# Designing a minibinder for an archaeal HrcA DNA-binding domain

The target is an archaeal winged helix-turn-helix transcription repressor HrcA DNA-binding domain-containing protein.

Target sequence: METRLKKLDEIGLETSAFKVLCLLSFNNRPLKPLEIAEWISEKPSTVRARLSELKEYDLVLSTPEGYLSRLNQYDMLMKLYRELKKELCS

Starting binder: KKSKKKKRRVIREVISQLMMMLGEDSGEGKELKEILEELEEDEDVDLDEVKKFLIDLAVSMLRQFREQYKENPEEFSEEDVEMLKEALKSA

Predicted complex (target, then binder):
Amino acid sequence: METRLKKLDEIGLETSAFKVLCLLSFNNRPLKPLEIAEWISEKPSTVRARLSELKEYDLVLSTPEGYLSRLNQYDMLMKLYRELKKELCS
Amino acid sequence: KKSKKKKRRVIREVISQLMMMLGEDSGEGKELKEILEELEEDEDVDLDEVKKFLIDLAVSMLRQFREQYKENPEEFSEEDVEMLKEALKSA
Repeated sequence: METRLKKLDEIGLETSAFKVLCLLSFNNRPLKPLEIAEWISEKPSTVRARLSELKEYDLVLSTPEGYLSRLNQYDMLMKLYRELKKELCS
Repeated sequence: KKSKKKKRRVIREVISQLMMMLGEDSGEGKELKEILEELEEDEDVDLDEVKKFLIDLAVSMLRQFREQYKENPEEFSEEDVEMLKEALKSA
């Protein structure tokens, strides 16, 4: 199985998938698709599609109370740090 | 030519995510909001200086996670510890 961090690195910062993942990682509690959709101002159908993709990558998990990120705030901070150091358009 | 435009977008997104993580009411969050507003209003903002500030902030936050590890080592996986060590060496 590919590591979660390799899959995280494949997700672009400007994508709705990344926004969903960040929201879940920062909140430290389960969020339902409708809550996520309201927070990031997206359609619930889009959020559900992103959650399905993230679950397939093993980056989130589904519980009775909603979705949780398998990544913590540290993992997300490291992603942001790596992007800053990389200089995407050098 | 297009690299400055993309660099600006990446920086803006990083700022937005850090504001969410820190809280818009925090001292760092308010400073990030000011920088974000400057980026929207002034295309001549020094992106290298903003990047340097953001890197320094990220390192400071990573040091805080290191202190949390010392107090509660069982909350961190071996993978988390290795990544933290690498990030702090390269900072």

All structures here are computed, and every verdict rests on a prediction rather than a measured affinity.

## 1. M20I

The starting binder is our first working design. Its M20, in helix 1, rests against target F26. The mutant is predicted to bind about equally well, so methionine stays. Isoleucine meets target C22 and L23 instead, apparently trading one hydrophobic contact for another.

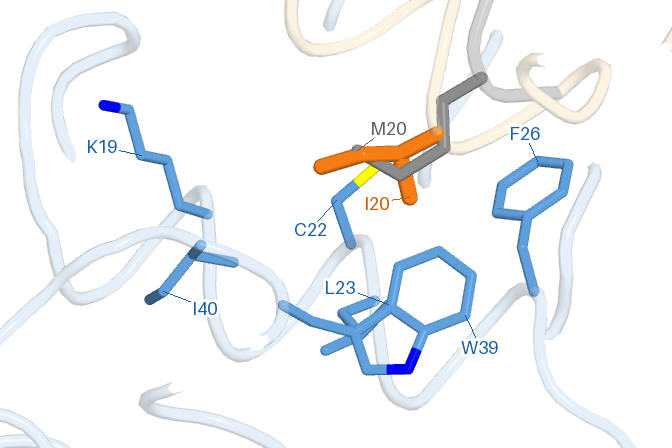
M20I with target C22, L23 and F26, showing the old side chain in gray, the new in orange and target residues in blue. The close-ups each come from a single predicted structure, whose polar contacts are dashed; some don't hold up in repeat predictions, and the text doesn't count them.

## 2. V10H/A58V

V10 in helix 1 grazes target L13 and E14; A58 in helix 3 grazes target L77 and Y81. Predicted binding is essentially unchanged, and neither mutation is kept. Histidine reaches target L13 and E87, and valine Y81, but binder M20 leaves F26, perhaps offsetting these gains.

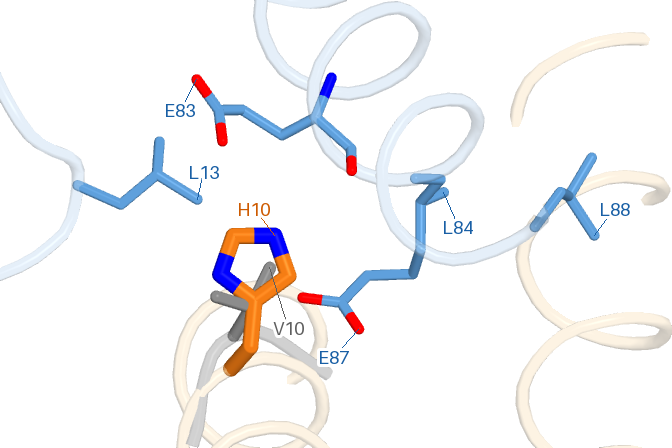
V10H with target L13 and E87.

## 3. K7Y/M21Q

In helix 1, K7 only brushes target E87, while M21 lies against target F26 and L77. This mutant is a poorer predicted binder and is dropped. No reliable pose emerges. Polar glutamine may suit that hydrophobic patch badly, though K7Y could contribute.

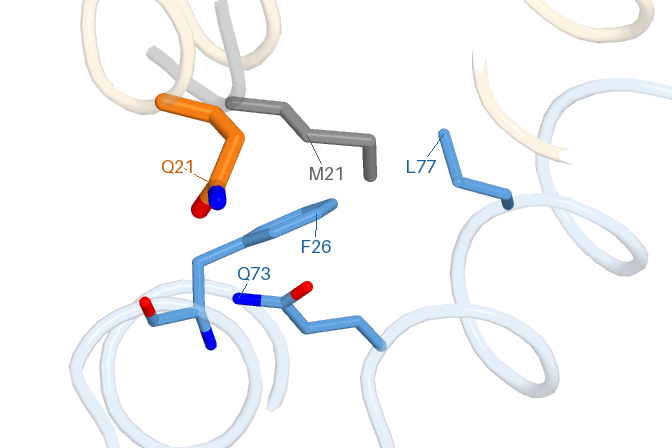
M21Q with target F26, Q73 and L77.

## 4. L54V/F65Y

In helix 3, L54 touches target L84, and F65 touches target Q73, Y74 and L77. The pair is computed to be favorable, giving a new working design. The binder shifts: valine retains L84, while tyrosine keeps the ring's partners and adds target F26. That wider reach may help, but neither mutation is tested alone.

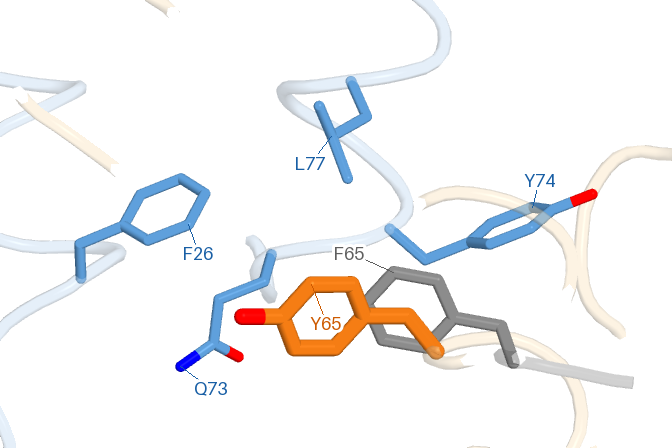
F65Y with target F26, Q73, Y74 and L77.

## 5. Q17F/E75D/F76Y

Q17 contacts target F18 and L80. E75, ending helix 3, skims target Y74 and M78, and loop residue F76 lies against both and Y81. The mutant is predicted to bind worse and is set aside. Its placement is uncertain, so crowding by the ring at 17 is only one possible cause.

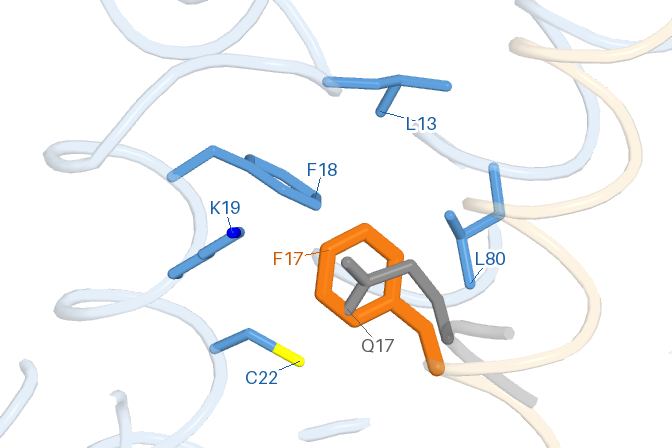
Q17F with target F18, C22 and L80.

## 6. K6R/M21I/Y69A

K6 lightly touches target E87, M21 sits among target C22, F26, L77 and L80, and Y69 hydrogen-bonds to target Q73. Together the mutations are computed to be strongly unfavorable and are discarded. There is no dependable pose. Branched isoleucine may fit less well than flexible methionine, and alanine cannot supply tyrosine's hydrogen bond.

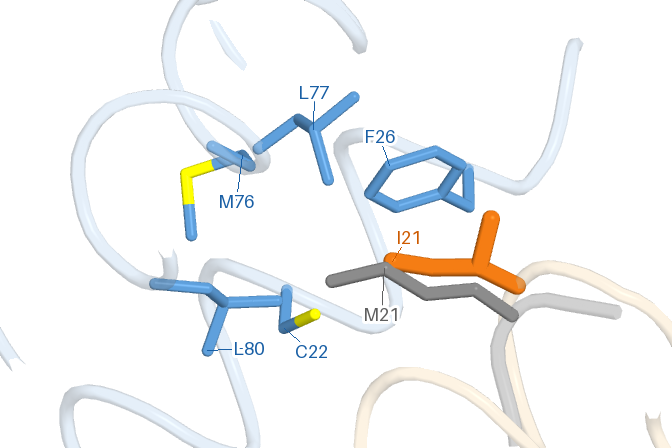
M21I with target C22, F26, L77 and L80.

## 7. M20I

In the current working design, M20 touches target C22. This time the mutant is a far poorer predicted binder, and methionine remains. The complex is too uncertain for contacts to explain why. Since the same mutation was neutral earlier, its effect seems to depend on the background.

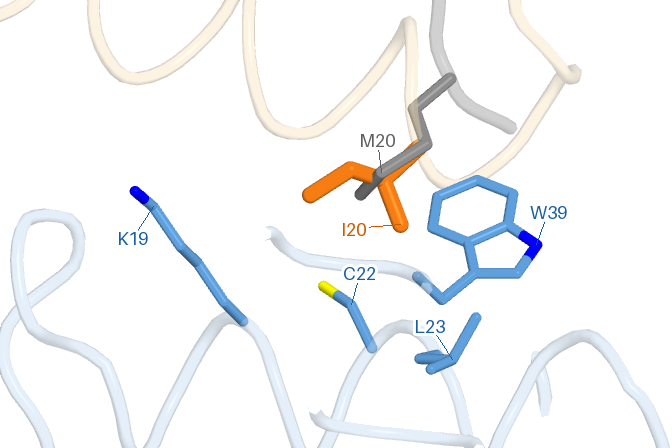
M20I with target K19, C22 and L23.

## 8. Q17N

Q17, in helix 1, lies against target F18 and L80. Asparagine gives a better predicted binder and joins the working design. It keeps both partners, while binder M20 gains target K19 and binder M21 gains target M76. The shorter amide may let the helix settle more snugly.

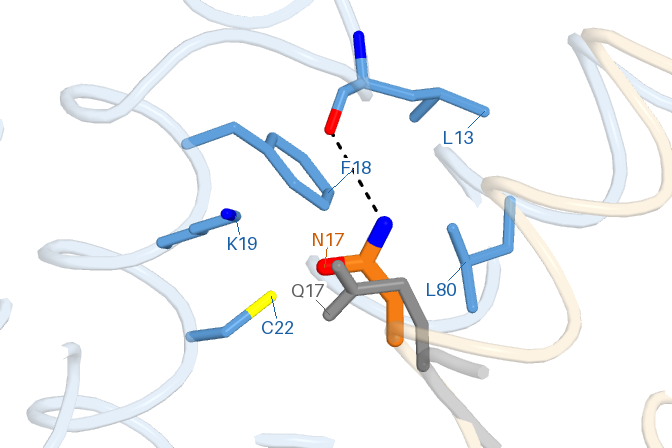
Q17N with target F18 and L80.

## 9. E13K/V14A/L62I

E13 touches target L13 and E14, V14 touches target L84, and L62 spans target Y74, L77, M78 and Y81. The mutant is predicted to bind much worse and is abandoned. Lysine forms a salt bridge to E14, but binder R9 loses its own. Alanine and isoleucine keep their partners, yet binder N17 and M21 leave target L80, suggesting a looser hydrophobic fit.

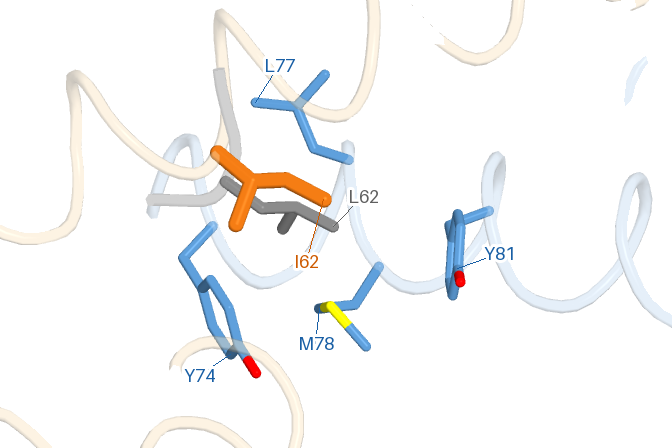
L62I with target Y74, L77, M78 and Y81.

## 10. K51E/Y65K/R66L

Along helix 3, K51 meets target L88, Y65 covers target F26, Q73, Y74 and L77, and R66 meets Y74. This set is computed to be very unfavorable and is not kept. In a shifted pose, glutamate retains L88 and leucine finds no lasting partner. Lysine hydrogen-bonds to Q73 but gives up F26 and L77, plausibly a costly loss of hydrophobic cover.

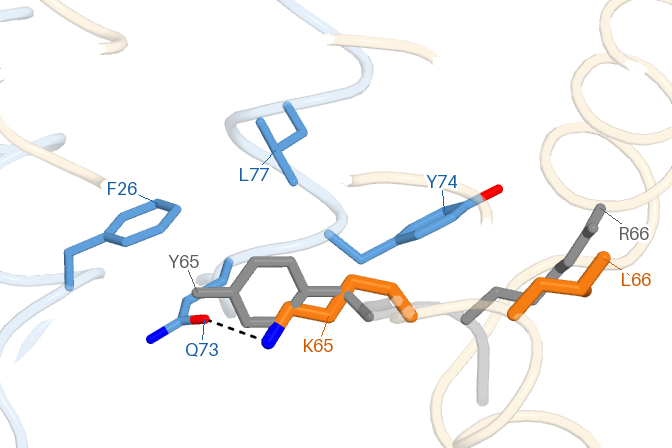
Y65K/R66L with target F26, Q73, Y74 and L77.

## 11. E13D/M20I/K51G

E13 contacts target L13 and E14, M20 target K19, C22 and L23, and K51 target L88. The mutant is predicted to bind better and becomes the working design. Isoleucine keeps methionine's partners, glycine loses contact, and aspartate sits near the like-charged E14. Binder K6 gains a salt bridge to target E87, and V10 reaches target L84. These indirect gains may explain the result; isoleucine, previously neutral or harmful, cannot be singled out.

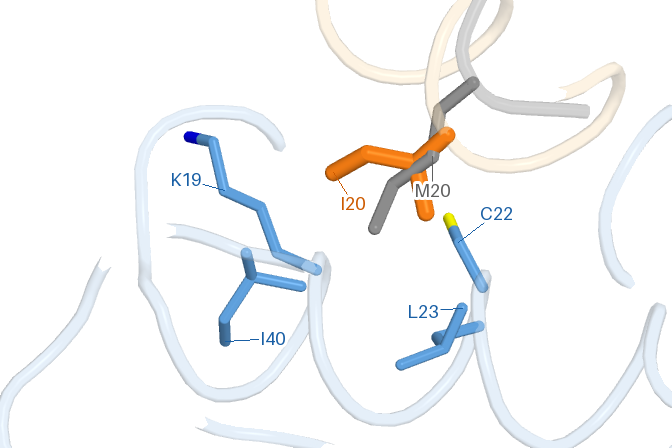
M20I with target K19, C22 and L23.

## 12. N17S/L18K/L84F

N17 hydrogen-bonds to the backbone of target L13 and touches F18, C22 and L80. Binder L18 also touches L80, while binder L84, in helix 4, meets target Y81, L84, K85 and L88. The result is a much poorer predicted binder, which is dropped. As the pose moves, serine keeps only L80, lysine brings charge beside that leucine, and phenylalanine disengages. Any of these could be responsible.

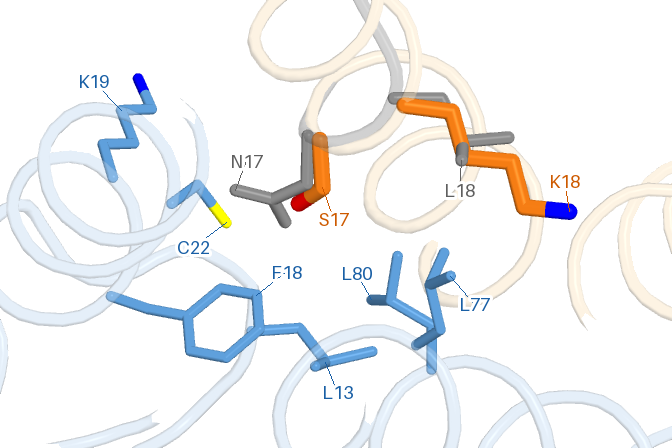
N17S/L18K with target L13, F18, C22 and L80.

## 13. L18D

Binder L18 leans on target L80. Aspartate is computed to be highly unfavorable, so leucine stays. No trustworthy pose is found. Burying charge against a hydrophobic surface is the likely cost, consistent with the L18K mutant.

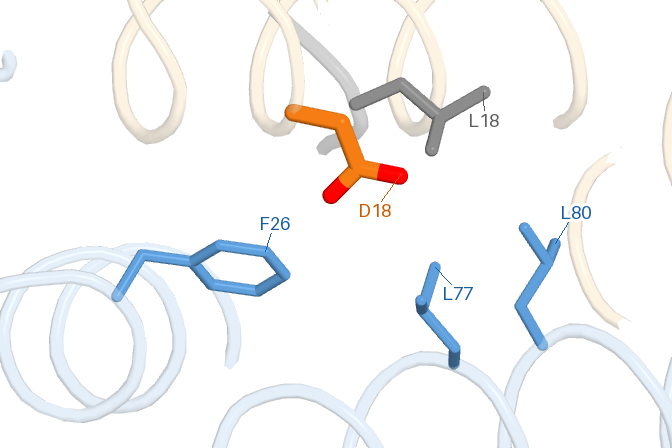
L18D with target F26, L77 and L80.

## 14. V10D/E75W

V10 contacts target L84 and E87, while E75 just reaches target Y74. The mutant is predicted to bind far worse and is discarded. The binder shifts, and tryptophan makes no stable contact. Aspartate loses L84 and sits near E87, probably adding repulsion between the acids.

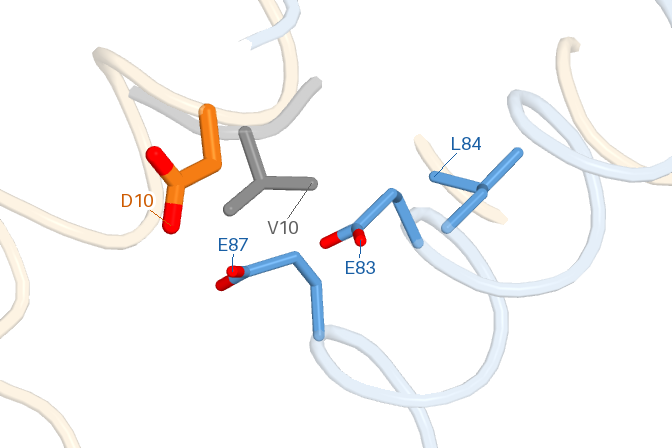
V10D with target E83, L84 and E87.

## 15. D13G/L62Y/R66F

D13 neighbors target E14, L62 lies across target Y74, L77, M78 and Y81, and R66 touches Y74. This combination is a far poorer predicted binder and is left behind. Glycine makes only faint contact and phenylalanine nothing steady. Tyrosine hydrogen-bonds to the backbone of L77 and M78, but its bulk may drive the accompanying shift, which takes binder Y65 off target F26.

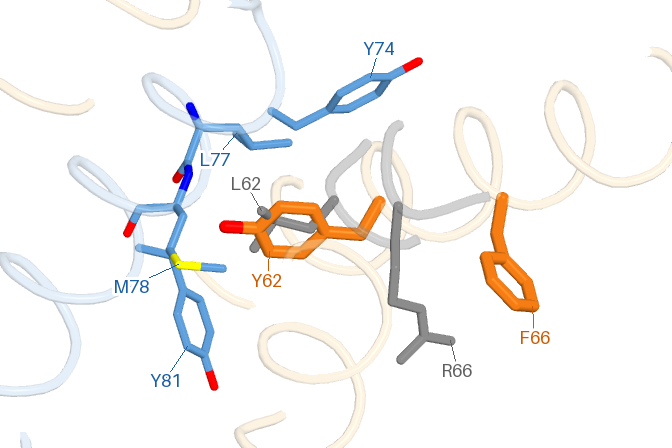
L62Y/R66F with target Y74, L77, M78 and Y81.

## 16. Y69L/P73W/L84V

Y69 touches target N72, Q73 and Y74, hydrogen-bonding to Q73, and P73 touches Y74. Binder L84 meets target Y81, L84, K85 and L88. The trio is computed to be favorable and enters the working design. In a new pose, leucine keeps only Y74, tryptophan has no stable partner, and valine meets target M78. Binder V54 and I55 regain target L84, so repositioning may outweigh the lost hydrogen bond.

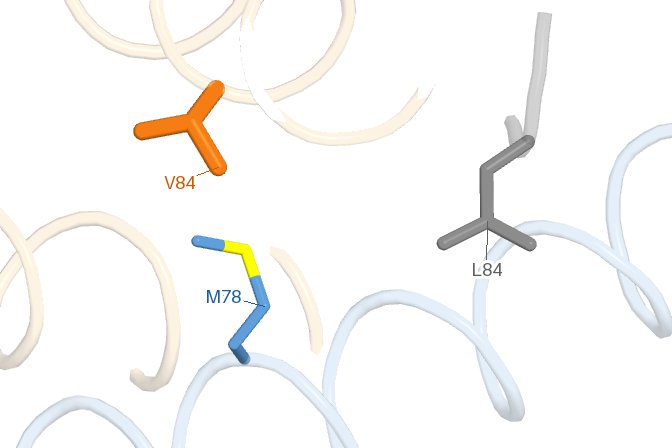
L84V with target M78, the old binder laid onto the new pose.

## 17. N17H/F76L

N17 hydrogen-bonds to the backbone of target L13 and touches F18, C22 and L80; F76 contacts target L5, Y74 and M78. The mutant is predicted to bind much worse, and both mutations are dropped. Histidine preserves the hydrogen bond and reaches target K19, but binder I20 loses K19 and C22, and leucine disengages. Crowding at 17 or the missing ring at 76 could account for this.

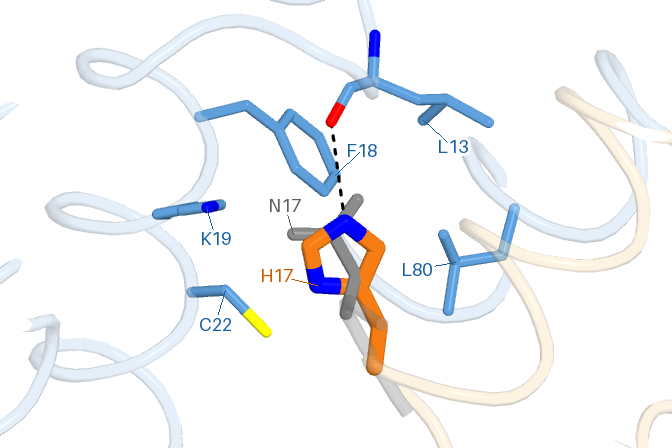
N17H with target L13, F18, K19, C22 and L80.

## The final design

Mutant 16 is the best overall, a far better predicted binder than the start, with a confidently modelled interface. It carries E13D/Q17N/M20I/K51G/L54V/F65Y/Y69L/P73W/L84V.

Final binder: KKSKKKKRRVIRDVISNLMIMLGEDSGEGKELKEILEELEEDEDVDLDEVGKFVIDLAVSMLRQYREQLKENWEEFSEEDVEMVKEALKSA

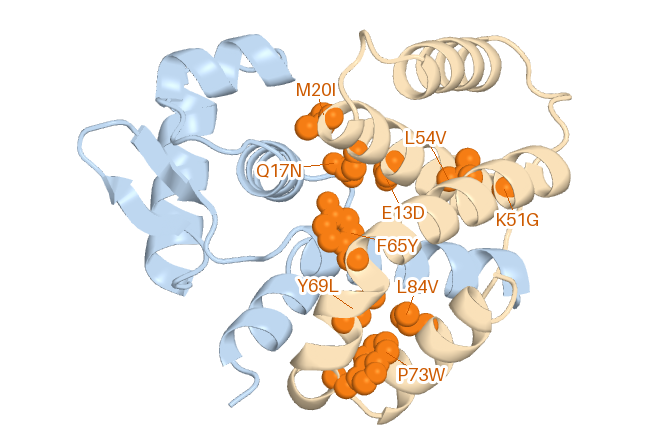
The final complex, with the target pale blue, the binder pale orange and side chains that differ from the start as orange spheres.

## What the predictions favor

The predictions favor hydrophobic cover over target C22, F26, L77, L80 and L84. Binder helix 1 supplies V14, L18 and M21; helix 3 adds V54, I55, M61 and L62, with aromatic Y65 against target Q73, Y74 and L77. Binder F76 extends the cover to target L5, Y74 and M78.

At binder position 17, the predictions favor a short amide, able to hydrogen-bond to the backbone of target L13. Q17N is the only gain isolated to one mutation. Isoleucine at 20 depends on its background. Near target E87, the favored design places lysine at 6 and uncharged valine at 10.

The clearest thing to avoid is charge at binder position 18. Mutants with several changes also caution against glutamine or isoleucine at 21, lysine at 65, an acid at 10, rings at 17, and replacing L62 or F76. A new hydrogen bond or salt bridge does not ensure better predicted binding when hydrophobic contacts are lost alongside it.